# Substitutions in a nanobody against XisI

The target is the bacterial protein XisI.

Target sequence: MNELEKYRSAIKVILTEYYEIANIQVTENREVEASDRLAFDETRDQYLWFRFGWEGKKQIKYIIMYLCIKNGKIWVETDATNFCVVDDLLSAGIPQSDIVLGFHHPSKRELTEFAIA

Starting nanobody, numbered sequentially along the chain: EVQLVESGGGVVQPGGSLRLSCAASGFTDDILLMYWYRQAAGIERELIASISALGNTIYVDSVKGRFTISRDNSENTMYLQMNSLRAEDTGLYYCASKLLGSRRSPPGEPDYWGQGTLVTVSS

Co-folded model of the target and the binder:
Amino acid sequence: MNELEKYRSAIKVILTEYYEIANIQVTENREVEASDRLAFDETRDQYLWFRFGWEGKKQIKYIIMYLCIKNGKIWVETDATNFCVVDDLLSAGIPQSDIVLGFHHPSKRELTEFAIA
Amino acid sequence: EVQLVESGGGVVQPGGSLRLSCAASGFTDDILLMYWYRQAAGIERELIASISALGNTIYVDSVKGRFTISRDNSENTMYLQMNSLRAEDTGLYYCASKLLGSRRSPPGEPDYWGQGTLVTVSS
Repeated sequence: MNELEKYRSAIKVILTEYYEIANIQVTENREVEASDRLAFDETRDQYLWFRFGWEGKKQIKYIIMYLCIKNGKIWVETDATNFCVVDDLLSAGIPQSDIVLGFHHPSKRELTEFAIA
Repeated sequence: EVQLVESGGGVVQPGGSLRLSCAASGFTDDILLMYWYRQAAGIERELIASISALGNTIYVDSVKGRFTISRDNSENTMYLQMNSLRAEDTGLYYCASKLLGSRRSPPGEPDYWGQGTLVTVSS
């Protein structure tokens, strides 16, 4: 498995796992018609976990976690979770130099040991 | 053939300990999540703990601090260390699993179940 295939596989496993965990014991409130969804586009390397639906009369539509691959690096663009996605990426063998914390403004990325771009 | 086989159940006094094992065999796809459920007489099965392939764990409040779930991915085996056992822990304990990418069951719900191992806590 080449490096890029390894990154894609790790992203899919991690996001699918978080999605499954987050849906354990979700079913008690009948006013909630919202559901979690996964959308993976491996051609363009876009990987989304999002929630869409209704809480009562209020429409719910937001991204929970968004990862993508750009120029051989994994970008963590959105992480609205308490999971440690960076730790899981590192444990999957992805080097710190190939992870970009995209939710940080570019000027703040220089303050970390992760990739700037 | 896919199988989940529980072992380690038995009779124990209150305050005692047991260690349950679940061996998974016949799986051709990666096991993403493994679970322990228990069923007391006249009650629906309830989740008590789960563990992911990445090591993420979940416990229900009634067992937090007393039970520890662990997993050996190389042997496809899951364990439940049960300490400080109480009478209300008595029941049939089921191992269950969820496969990566499966659409067999709704999100968060197991795909496969074991036959269960009986734990009796009595004075």

All structures and binding effects described here are predicted by computer rather than measured in a laboratory.

## 1. L32N

Binder L32, in CDR1, rests against target T16, E17 and E20. What happens when it becomes asparagine?

Result: The mutant greatly underperforms the parent sequence in silico. No reliable binding pose emerges, perhaps because a polar amide cannot replace leucine's packing along the target helix.

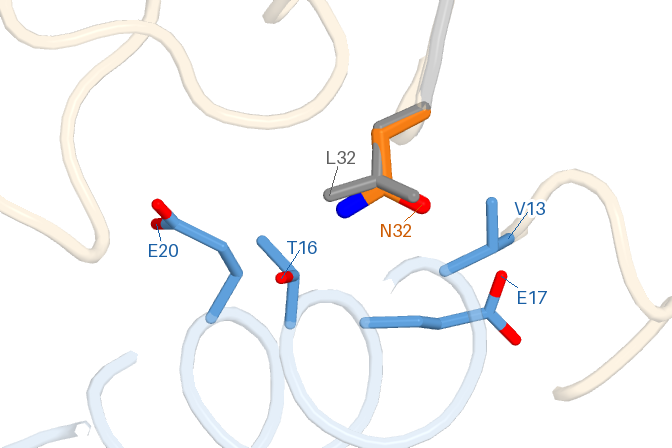
L32N beside target T16, E17 and E20, with the old side chain gray, the new one orange and target residues blue. Here and below, any dashes link polar atoms that lie close in one sampled model; only those that persist from model to model count as bonds in the text.

## 2. N56F

Binder N56, in CDR2, hydrogen-bonds to target E17. How does phenylalanine fare here?

Result: The substitution is expected to hurt badly, and the binder's placement becomes uncertain. Phenylalanine has no hydrogen-bonding group on its side chain, which may matter beside an acidic part of the target.

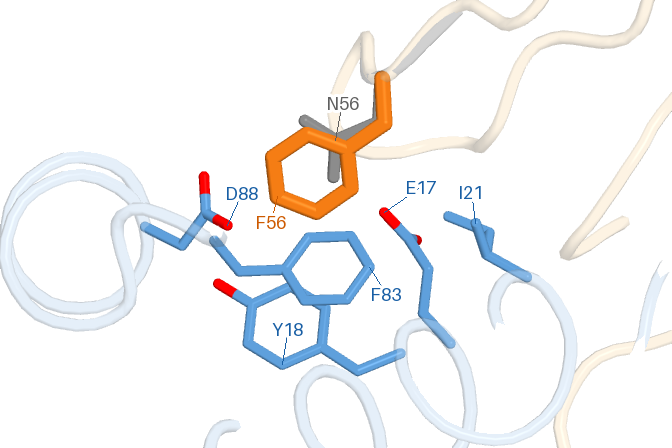
N56F with target E17, Y18, I21, F83 and D88.

## 3. L54N

Binder L54, in CDR2, touches target I14, E17 and D88, and its backbone hydrogen-bonds to E17. What does asparagine do in its place?

Result: This mutant is expected to be a much weaker binder, with no dependable pose. Asparagine probably gives up leucine's hydrophobic fit against target I14.

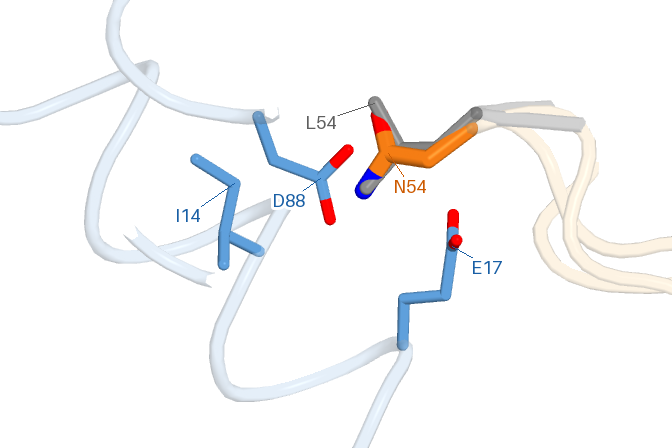
L54N with target I14, E17 and D88.

## 4. S52E

Binder S52, in CDR2, lies against target E17 and hydrogen-bonds to it. What if it becomes glutamate?

Result: In silico, the mutant underperforms by a wide margin and cannot be placed with confidence. The longer side chain may crowd the site, and its negative charge may repel target E17.

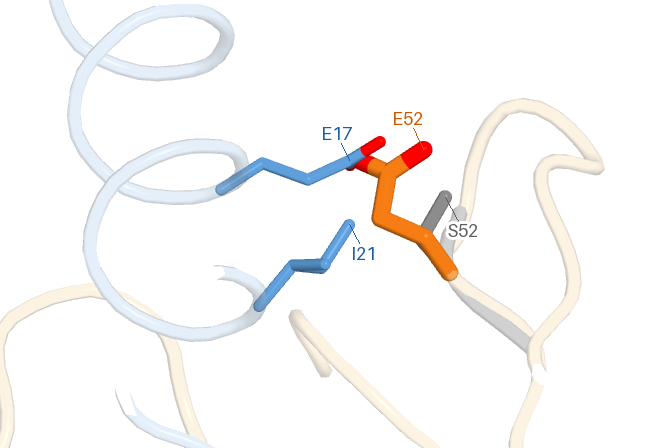
S52E with target E17 and I21.

## 5. R104L

Binder R104, in CDR3, has no consistent contact with the target. What is the effect of leucine?

Result: The mutant outperforms the starting design in silico and becomes the parent sequence. L104 makes no lasting contact either. Elsewhere, binder I58 reaches target I24, while binder N56 loses its hydrogen bond to target E17 and binder L100 leaves target V13. These shifts do not clearly explain the gain.

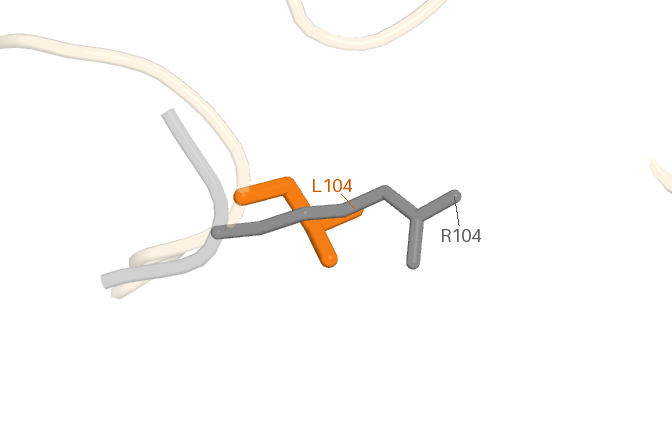
R104L, with no target residue near enough to be drawn.

## 6. L54Y

Binder L54 contacts target I14, E17 and D88, with a backbone hydrogen bond to E17. How does tyrosine compare?

Result: A far weaker binder is expected, and its pose is unreliable. The ring may be too bulky. Together with L54N, this suggests that the site suits a hydrophobic side chain of moderate size.

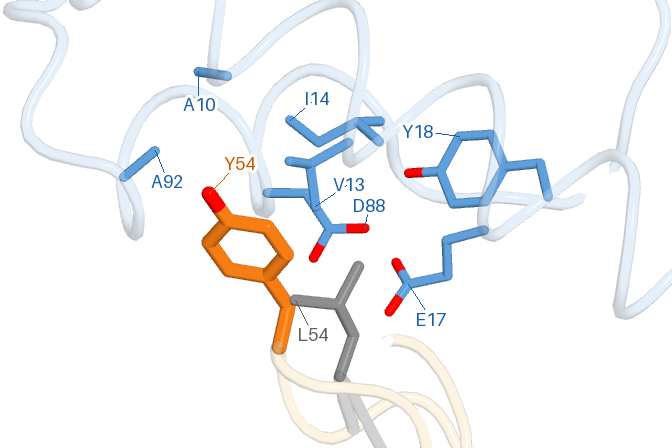
L54Y with target V13, I14, E17, Y18 and D88.

## 7. N56V

In the parent sequence, binder N56 now sits against target I21 and F83. What does valine do here?

Result: Valine is expected to hurt severely, leaving no convincing pose. Like phenylalanine, it is nonpolar, so the position may need a polar group despite its hydrophobic neighbors.

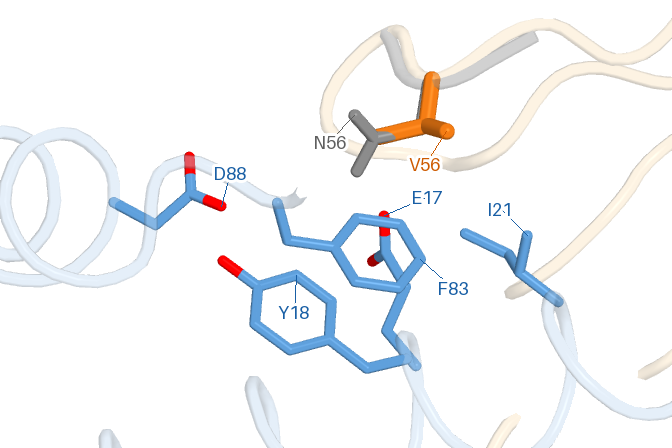
N56V with target E17, I21, F83 and D88.

## 8. K98N

Binder K98, in CDR3, lies against target E20. What follows from changing it to asparagine?

Result: The mutant heavily underperforms the parent sequence in silico, and no trustworthy complex is predicted. A short, neutral side chain probably lacks the reach and charge that let lysine form a salt bridge with target E20 in the starting design.

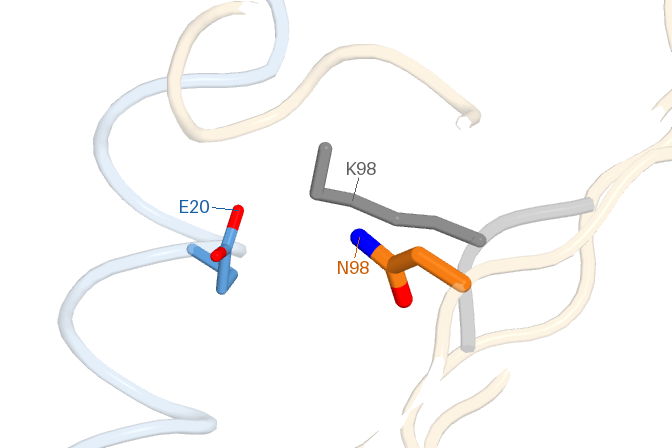
K98N with target E20.

## 9. N56H

Binder N56 touches target I21 and F83. How does histidine fare in its place?

Result: This mutant is expected to be a stronger binder, and N56H joins R104L in the parent sequence. H56 keeps both contacts and adds a hydrogen bond to target D88, although binder L33 loses touch with target I21. Histidine seems to suit this mixed surface because its side chain can both pack and hydrogen-bond, whereas those of phenylalanine and valine can only pack.

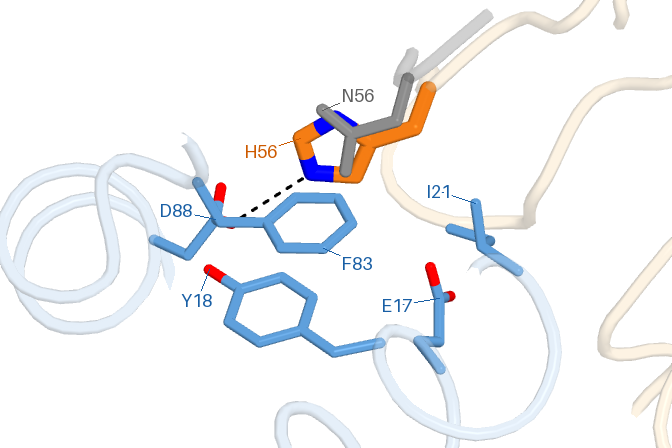
N56H with target Y18, I21, F83 and D88.

## 10. G101L

Binder G101, in CDR3, makes no persistent target contact. What happens with leucine there?

Result: The mutant performs about the same in silico, so the parent sequence keeps glycine. L101 finds no steady partner, which may explain the indifference. New contacts of binder S52 with target E17 and binder L100 with target V13 bring no evident benefit.

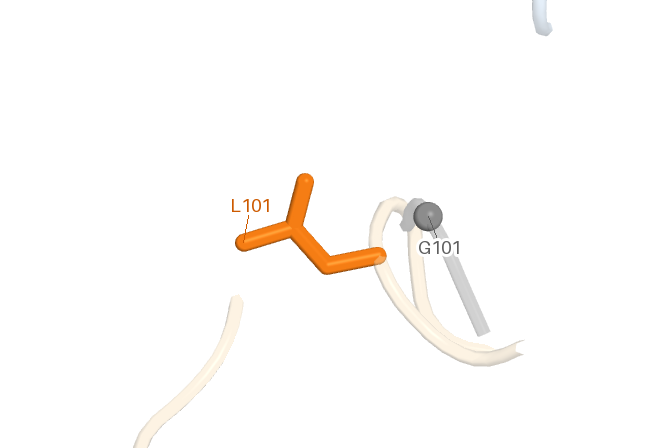
G101L, with no target residue close enough to show.

## 11. G108S

Binder G108, in CDR3, hydrogen-bonds through its backbone to target E20. What is the effect of serine?

Result: The substitution is expected to hurt greatly. S108 keeps that bond, adds hydrogen bonds to the backbone of target E20 and I24, and touches target N23 and I24. The contacts do not explain the loss; the loop may need a backbone shape or close approach that glycine allows most easily.

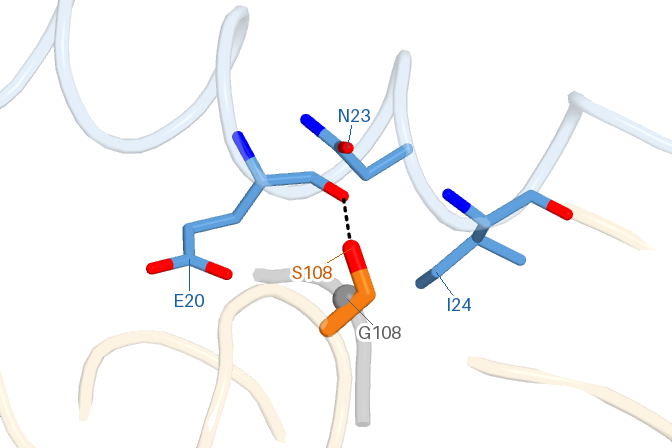
G108S with target E20, N23 and I24.

## 12. S52W

Binder S52 now hydrogen-bonds to target E17 and touches target I21. What if it becomes tryptophan?

Result: The mutant is expected to be a much weaker binder. W52 spreads over target E17, Y18, I21 and F83, and binder L33, L47 and H56 gain packing against target I21, I24 and D88, respectively. However, serine's hydrogen bond disappears, binder L54 loses its backbone bond and packing with target E17, and binder L32 leaves target E20. The large ring probably wedges its neighbors out of position.

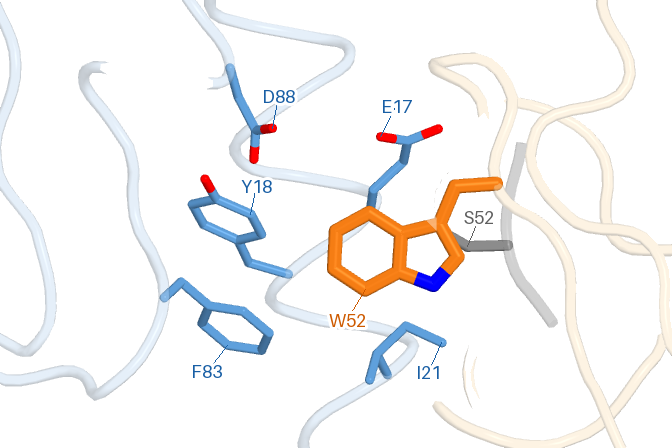
S52W with target E17, Y18, I21 and F83.

## 13. G108W

The backbone of binder G108 hydrogen-bonds to target E20. How does tryptophan fare here?

Result: It underperforms sharply in silico, with no credible binding pose. Since even serine is costly, this position appears to depend on glycine's small size or flexibility.

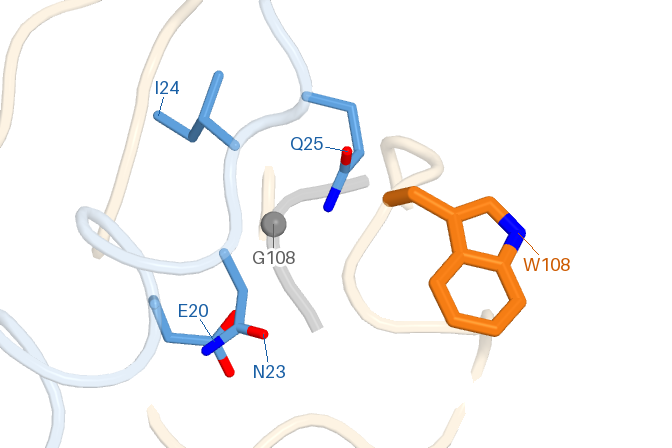
G108W with target E20, N23, I24 and Q25.

## 14. A53N

Binder A53, in CDR2, makes a backbone hydrogen bond to target E17. What does asparagine change?

Result: Predicted binding is essentially unchanged, and the parent sequence keeps alanine. N53 only grazes target E17, and binder L54 loses contact with target I14. The contacts do not show why these losses are tolerated.

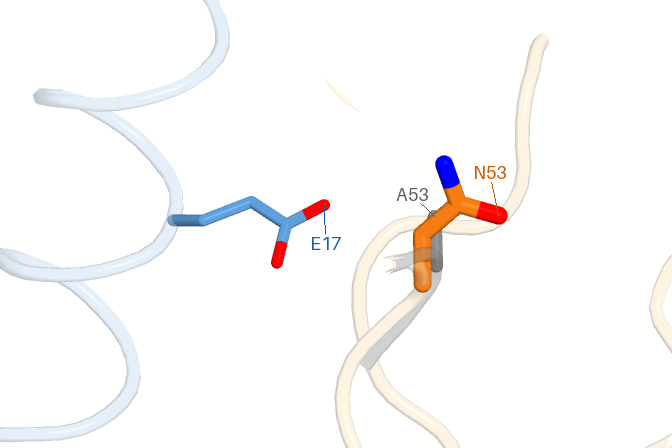
A53N with target E17.

## 15. S52H

Binder S52 bonds to target E17 and lies beside target I21. What happens with histidine?

Result: Histidine is expected to hurt considerably, and the complex has no well-defined arrangement. As with glutamate and tryptophan, the side chain is probably too large for the space.

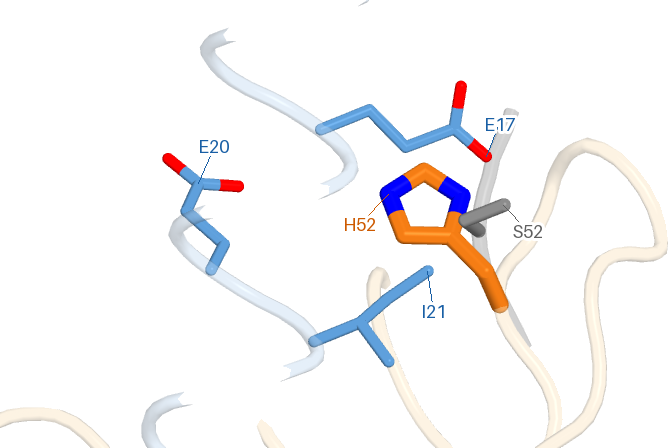
S52H with target E17, E20 and I21.

## 16. S52M

How does methionine compare with binder S52, which hydrogen-bonds to target E17 and contacts target I21?

Result: The mutant underperforms in silico, though less severely than the earlier ones at this position. M52 rests on target E17 and I21 without the hydrogen bond. Binder L54 and L100 gain contact with target V13, while binder L32 loses target E20. Methionine's flexibility may soften the cost of its size.

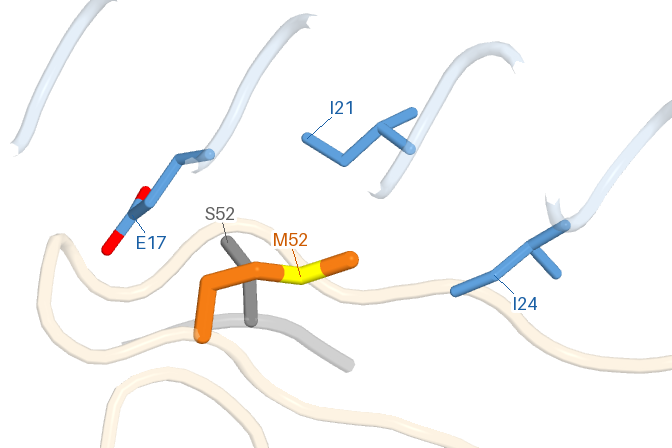
S52M with target E17, I21 and I24.

## 17. S52G

Binder S52 meets target I21 and hydrogen-bonds to target E17. What if it becomes glycine?

Result: The substitution is expected to help, and S52G joins R104L and N56H in the parent sequence. G52 only brushes target E17, while binder L54 and L100 both gain contact with target V13. Methionine makes the same gains, but glycine also preserves binder L32's contact with target E20. Removing the side chain may let the loop settle against the helix, suggesting that small size matters more than serine's hydrogen bond.

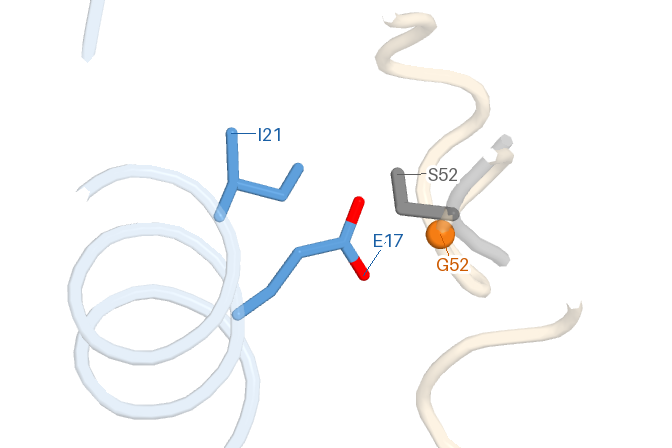
S52G with target E17 and I21.

## 18. P107H

Binder P107, in CDR3, rests against target Y19 and N23. What is the effect of histidine?

Result: The mutant is expected to be a weaker binder, so proline stays. H107 hydrogen-bonds to the side chain and backbone of target Y19 and touches target Y19, E20 and N23, while binder L47 reaches target I24. However, binder K98 loses its salt bridge with target E20. That loss, perhaps along with the loss of proline's rigidity, may outweigh the new contacts.

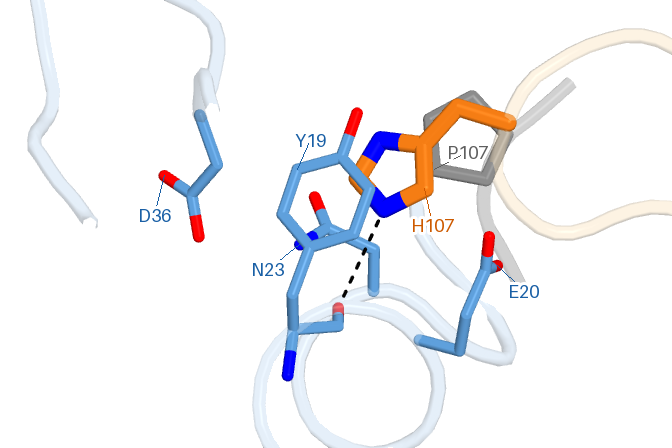
P107H with target Y19, E20, N23 and D36.

## Which design comes out best?

The best design carries S52G, N56H and R104L. It far outperforms the starting nanobody in silico, and its interface is predicted with confidence.

Final sequence: EVQLVESGGGVVQPGGSLRLSCAASGFTDDILLMYWYRQAAGIERELIASIGALGHTIYVDSVKGRFTISRDNSENTMYLQMNSLRAEDTGLYYCASKLLGSRLSPPGEPDYWGQGTLVTVSS

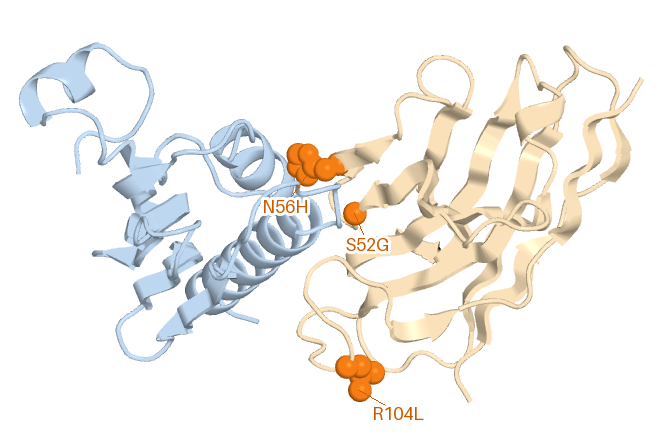
The final complex, with the target pale blue, the binder pale orange and the substitutions S52G, N56H and R104L marked by orange spheres.

## What does this target want from a binder?

The predictions favor a binder that meets the helix bearing target E17 and E20 with hydrophobic packing and well-placed polar groups. Target E17 takes backbone hydrogen bonds from binder A53 and L54. Target E20 pairs with the long, positive side chain of binder K98 and with the backbone of binder G108.

Around these anchors, leucine is favored at binder positions 32 and 54, which together cover target V13, I14, T16, E17 and E20. Binder position 56 favors histidine, which lies against target Y18, I21 and F83 while hydrogen-bonding to target D88. Binder P107 covers target Y19 and N23, and binder L33, Y35, I58 and L100 supply further packing, although their alternatives are untested. Glycine is preferred at binder positions 52 and 108, and leucine is preferred to arginine at 104 for reasons the contacts leave open.

In the binder, the predictions argue against side chains larger than serine at 52, replacing glycine at 108, asparagine at 32, 54 or 98, tyrosine at 54, nonpolar residues at 56 and histidine at 107. Extra contacts alone are a poor guide, especially when they come at the expense of the backbone bonds to target E17 or the salt bridge to target E20.